User: A cysteine, set in a loop between a leucine and a glycine, marks this site on the 2Fe-2S ferredoxin-type domain of the tert-butanol monooxygenase / tert-amyl alcohol desaturase reductase subunit from Aquincola tertiaricarbonis.

The target is: FQIKIASTGTVLTVPNDKSIAQVLGEHGIEVPTSCQSGLCGTCKVRYLAGDVEHRDYLLSAEARTQFLTTCVSRSKGATLVLDL

The starting 69-residue minibinder is: GNYFVERTMRHFVINLREQIREDTGRYPSKKEFRRIALEIAEKAAPKVFKSEYEFRLALRTMNETIDNQ

Predicted starting complex, target first:
Amino acid sequence: FQIKIASTGTVLTVPNDKSIAQVLGEHGIEVPTSCQSGLCGTCKVRYLAGDVEHRDYLLSAEARTQFLTTCVSRSKGATLVLDL
Amino acid sequence: GNYFVERTMRHFVINLREQIREDTGRYPSKKEFRRIALEIAEKAAPKVFKSEYEFRLALRTMNETIDNQ
Repeated sequence: FQIKIASTGTVLTVPNDKSIAQVLGEHGIEVPTSCQSGLCGTCKVRYLAGDVEHRDYLLSAEARTQFLTTCVSRSKGATLVLDL
Repeated sequence: GNYFVERTMRHFVINLREQIREDTGRYPSKKEFRRIALEIAEKAAPKVFKSEYEFRLALRTMNETIDNQ
């Protein structure tokens, strides 16, 4: 799947063997991480569009409509638009 | 102890408490928060912690962090 950086319009591919956080870091965009397991919530980022596959343990159902965890979340669709 | 586990649980407590405040409009009591935090930590344990030692350290750190708030 792909992610789009809302501020710049940059589009990045997230392969099956990398997290969103890893791809962002490889392209110079640092997202804080701690546990990388979906428990601590440190890697939480707001998303503006897309159908997220949530794999965290911390976010409420309401929060999942607005936020994803870059360390574990994937996409059910083609593209996620991140509020970065 | 294991610094990674301890750091993870400190961030977990801080972030969960703020999540509840955002959802409900107020910070929970220590008793209510401890119950919620324990339920989540127990659910996560099989996938997040690799041993009983790590899980016990995680719970100790969680409870100490809650008590200091």

How should I read the changes?

Advisor: All structures and effects on binding here are computed by a model, not measured in a laboratory. Each design is compared with the current lead, initially the starting sequence. Changes are always in the binder, and the residues they contact are the target's.

User: H11, in the binder's first helix, hydrogen-bonds to target S34 and T42. What does H11I do?

Advisor: The design ranks about level, so the current lead stays. Isoleucine gives up those bonds and rests against C40, plausibly an even trade of polar for nonpolar contact.

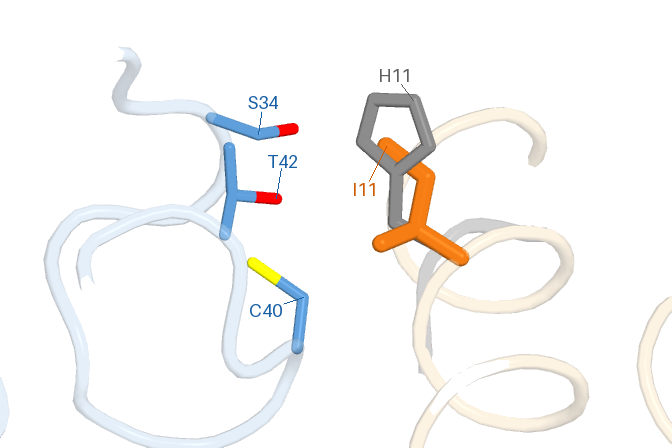
H11I near S34, C40 and T42, with the old side chain gray, the new one orange and target residues blue. Here and below, any dashes link polar atoms that lie close in one sampled model; a bond that most other predictions lack is treated as absent in the text.

User: What about L16G/F49G? L16, in the first helix, lies against L58, and F49, in a loop, against L39.

Advisor: It ranks lower, and the model cannot place the binder reliably. Glycine removes both hydrophobic side chains and may loosen the helix, but either change could be responsible.

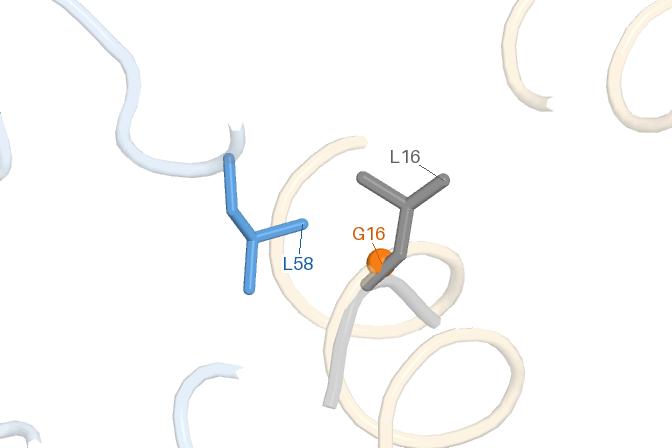
L16G beside target L58.

User: F12, also in the first helix, touches L39 and L58. How does F12M fare?

Advisor: It is predicted to stabilize the complex and becomes the current lead. Methionine keeps both leucines and reaches C40, probably because a flexible chain fits here better than a rigid ring. Binder Q19 also gains a hydrogen bond to the L58 backbone.

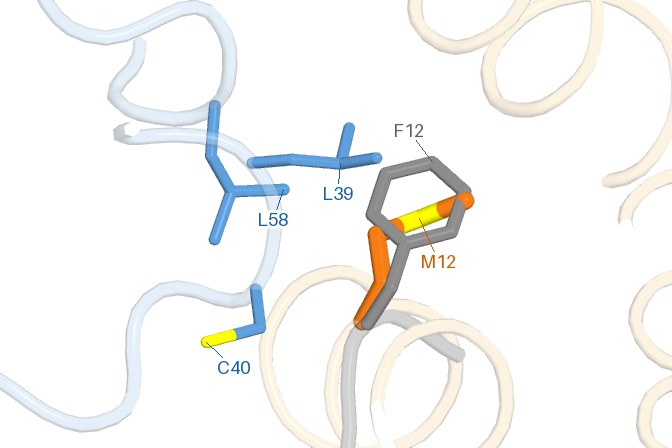
F12M among target L39, C40 and L58.

User: And T8N/D23E? Along that helix, T8 touches C35 and L39, while D23 hydrogen-bonds to S60 near the like-charged E62.

Advisor: This design ranks higher, and both changes carry forward. N8 hydrogen-bonds to S34 and the C35 backbone. E23 keeps the S60 bond and now lies against E62 despite their shared charge. The added bonds may explain the gain, though neither change is isolated.

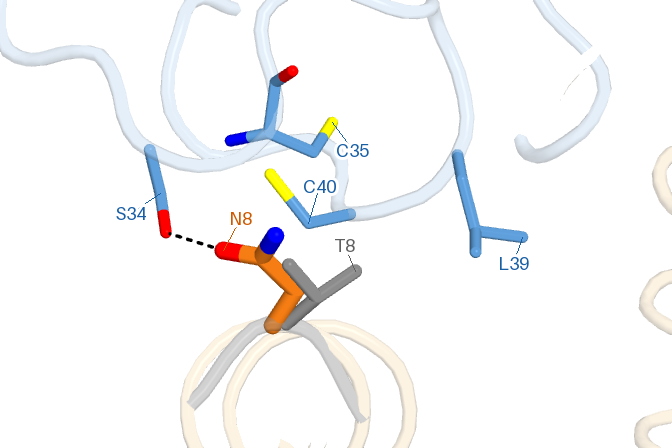
T8N with target S34, C35, L39 and C40.

User: N15 hydrogen-bonds to the C40 backbone, and K43, in the second helix, touches Y57. What happens with N15Y/K43V?

Advisor: By the model, it is far less likely to bind, and no dependable arrangement emerges. Tyrosine may be too bulky to replace asparagine against the target loop, although K43V could contribute.

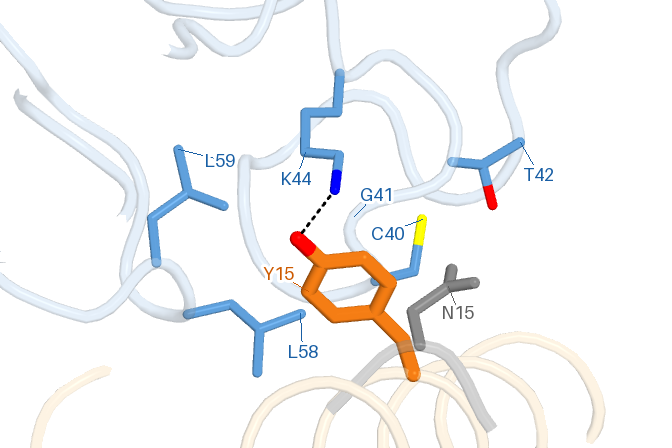
N15Y near target C40, G41, T42, K44, L58 and L59.

User: M12 sits among L39, C40 and L58. What about M12A?

Advisor: The ranking falls sharply. Alanine still touches L39 and C40 but loses L58, suggesting that this position needs enough length to bridge the two target loops.

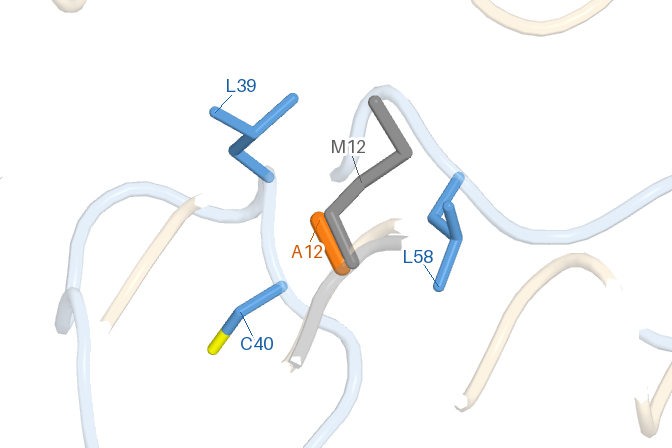
M12A with target L39, C40 and L58.

User: F4, early in the first helix, leans on C35. How does F4Q compare?

Advisor: Predicted stability is essentially unchanged, and F4 stays. Glutamine finds no lasting partner, so the ring's contact appears dispensable, or is offset by a new bond from binder N15 to T42.

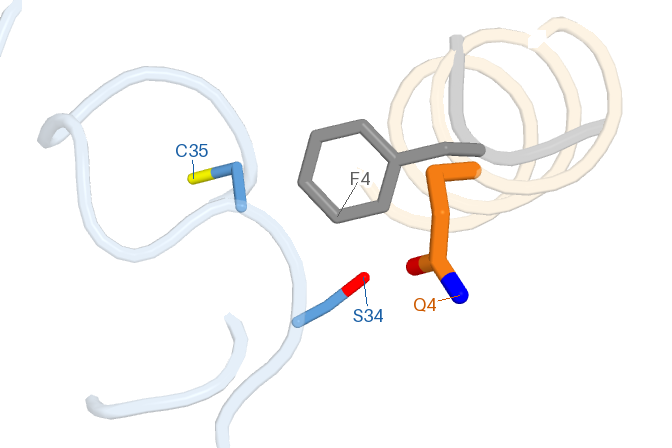
F4Q near target S34 and C35.

User: In the current lead, H11 hydrogen-bonds to S34. What does H11I do in this setting?

Advisor: The design ranks higher and becomes the current lead. I11 again settles against C40. With N8 now bonding to S34, and no T42 bond to give up, histidine may have become cheaper to replace.

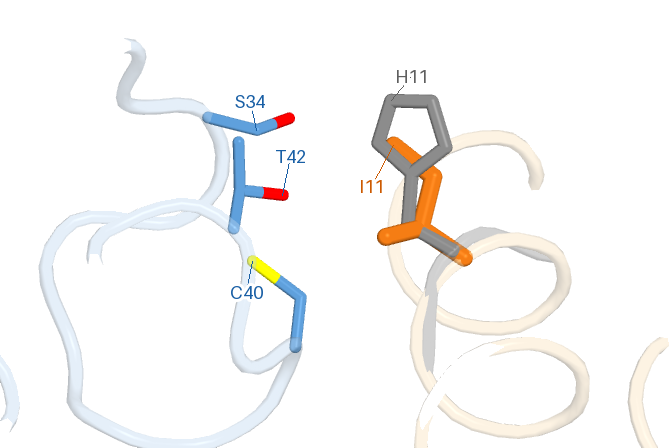
H11I with target S34, C40 and T42.

User: How about L16E/F49L, which replaces the residues resting on L58 and L39?

Advisor: It is predicted to destabilize the complex severely, leaving the binder's position uncertain. A charge beside L58 is probably costly, and leucine may not substitute for F49. Both designs altering this pair rank lower, without separating the two positions.

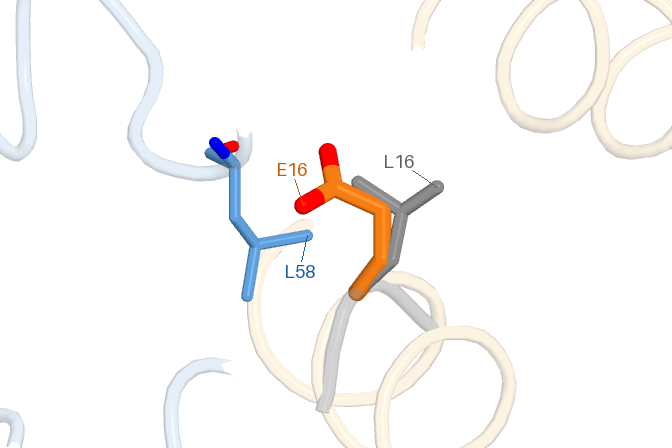
L16E beside target L58, overlaid on the earlier design's pose.

User: K47, in the second helix, only grazes Y57. What comes of K47R?

Advisor: The ranking holds about steady, so the current lead stands. Arginine lies more fully against the tyrosine, apparently to little benefit.

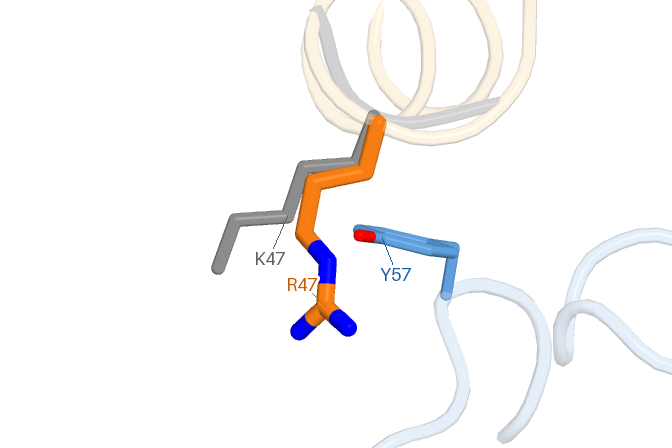
K47R beside target Y57.

User: What of N15L/A44L? N15 bonds to the C40 backbone, and A44, in the second helix, touches Y57.

Advisor: This design ranks far lower and has no trustworthy placement. Leucine cannot make the side-chain hydrogen bond at 15, and at 44 it may crowd Y57. Either could account for the drop.

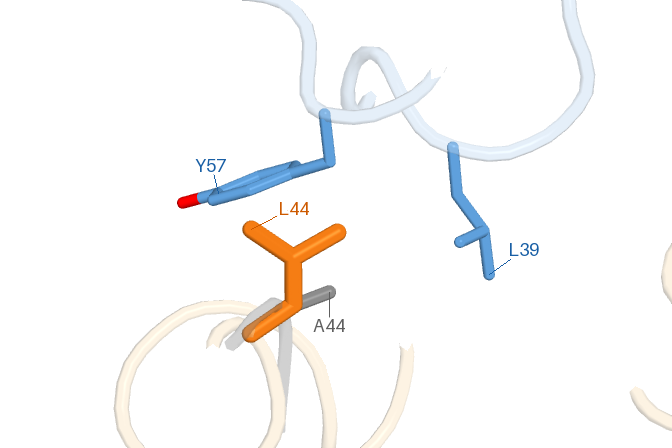
A44L near target L39 and Y57, overlaid on the earlier design's pose.

User: And N15S/E22D? Besides N15's bond to C40, this involves E22, which just brushes target K44.

Advisor: The model finds it less likely to bind. Serine keeps a bond to the C40 backbone, while D22 has no consistent contact. Serine may fill the space less well, or the shorter acid may be the cost.

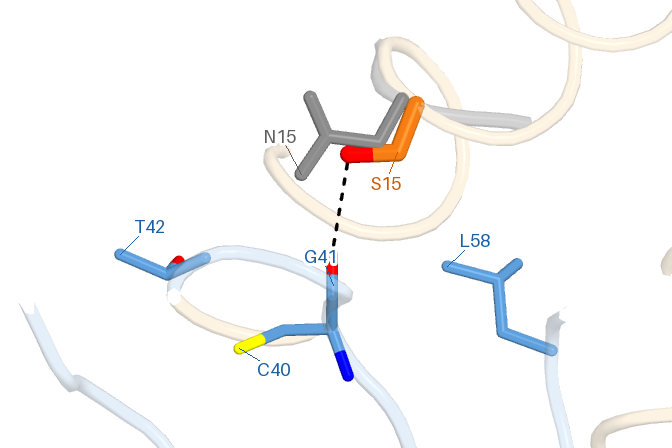
N15S with target C40, G41, T42 and L58.

User: What does N15E alone do at that backbone contact?

Advisor: It is predicted to destabilize the complex greatly, with no convincing bound arrangement. This isolates position 15. Glutamate is longer, charged and unable to donate a side-chain hydrogen bond, so the spot seems to suit a compact, neutral donor.

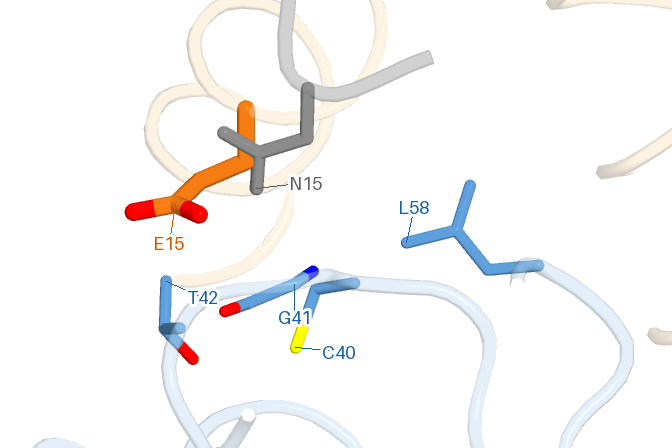
N15E near target C40, G41, T42 and L58.

User: In the second helix, F33 has no persistent target contact and K47 skims Y57. How does F33L/K47R do?

Advisor: It ranks higher and takes over as the current lead. L33 stays clear of the target and R47 only skims Y57, so the contacts do not explain the gain. Since K47R alone is neutral, F33L or the combination seems responsible, perhaps through the binder's own packing.

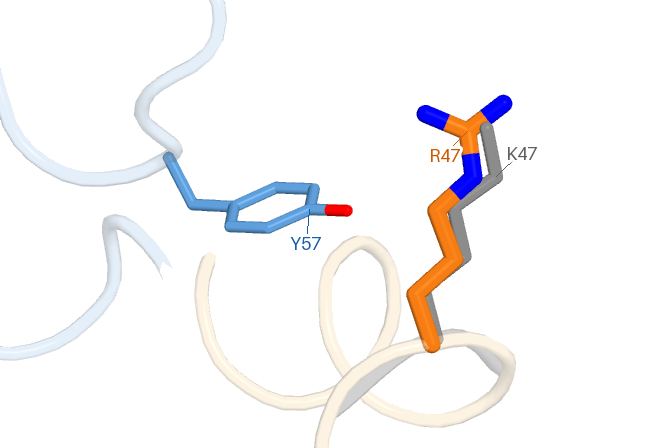
K47R next to target Y57.

User: R7, in the first helix, lightly touches S34, and E23 bonds to S60 while lying against E62. What about R7N/E23A?

Advisor: Binding is much less likely, by the model. N7 keeps a faint contact with S34, while A23 loses S60 and scarcely reaches E62. The missing hydrogen bond is a plausible cause, though R7N may share in the loss.

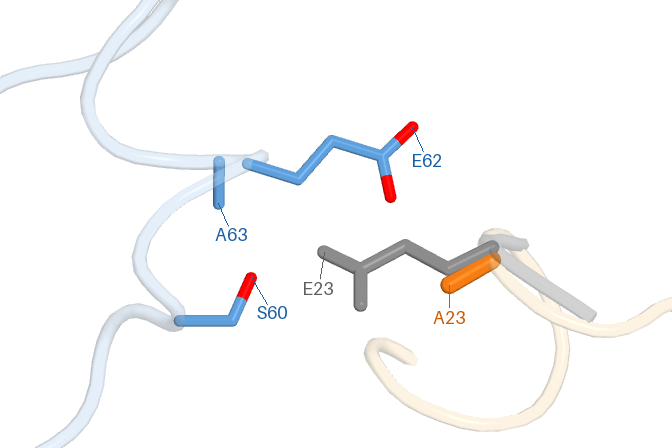
E23A with target S60, E62 and A63.

User: And E23I alone, facing the same S60 and E62?

Advisor: It ranks lower. Isoleucine only brushes both residues, which suggests that glutamate's hydrogen bond and fit outweigh any repulsion from E62.

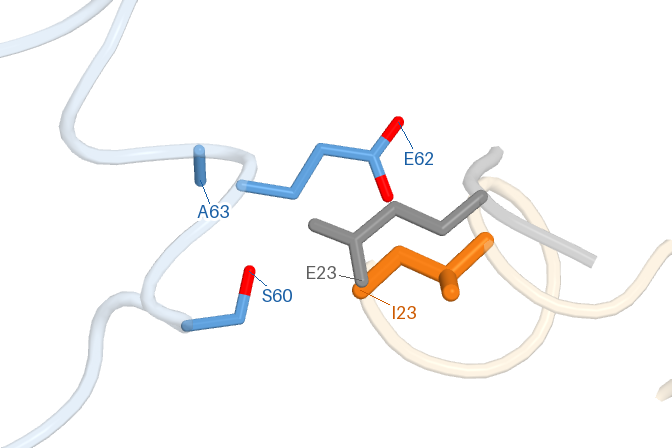
E23I with target S60, E62 and A63.

User: Which design is best overall?

Advisor: The one carrying T8N/H11I/F12M/D23E/F33L/K47R, which ranks far above the start and has a confidently predicted interface.

Its sequence is: GNYFVERNMRIMVINLREQIREETGRYPSKKELRRIALEIAEKAAPRVFKSEYEFRLALRTMNETIDNQ

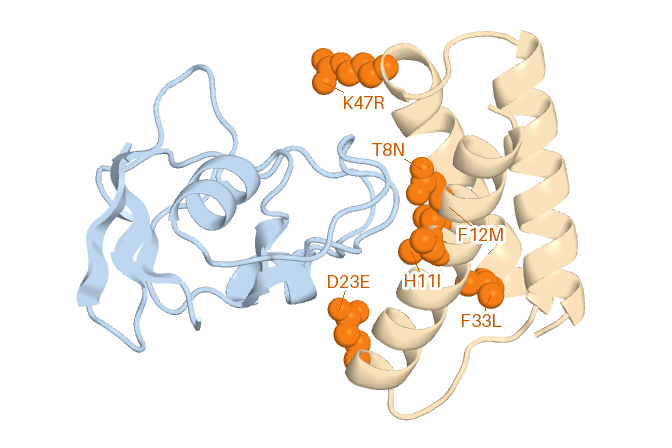
The final complex, with the target pale blue, the binder pale orange and side chains that differ from the start as orange spheres.

User: What does this target want from a binder?

Advisor: The predictions favor a helix with a hydrophobic middle and well-placed hydrogen bonds. Binder M12 supplies a long, flexible chain across target L39, C40 and L58, flanked by I11 on C40 and L16 on L58. Among the polar residues, N15 bonds to the C40 backbone, N8 to S34 and the C35 backbone, Q19 to the L58 and S60 backbones, and E23 to S60. Binder I40, A44 and V48 give nonpolar cover to Y57, and F49 to L39, though none is changed alone. Positions 4 and 47 appear tolerant.

The predictions argue against alanine at 12, an acid at 15, a nonpolar residue at 23, and replacing L16 and F49 together. Bulky residues at 15 also look unfavorable, although that evidence comes from paired changes.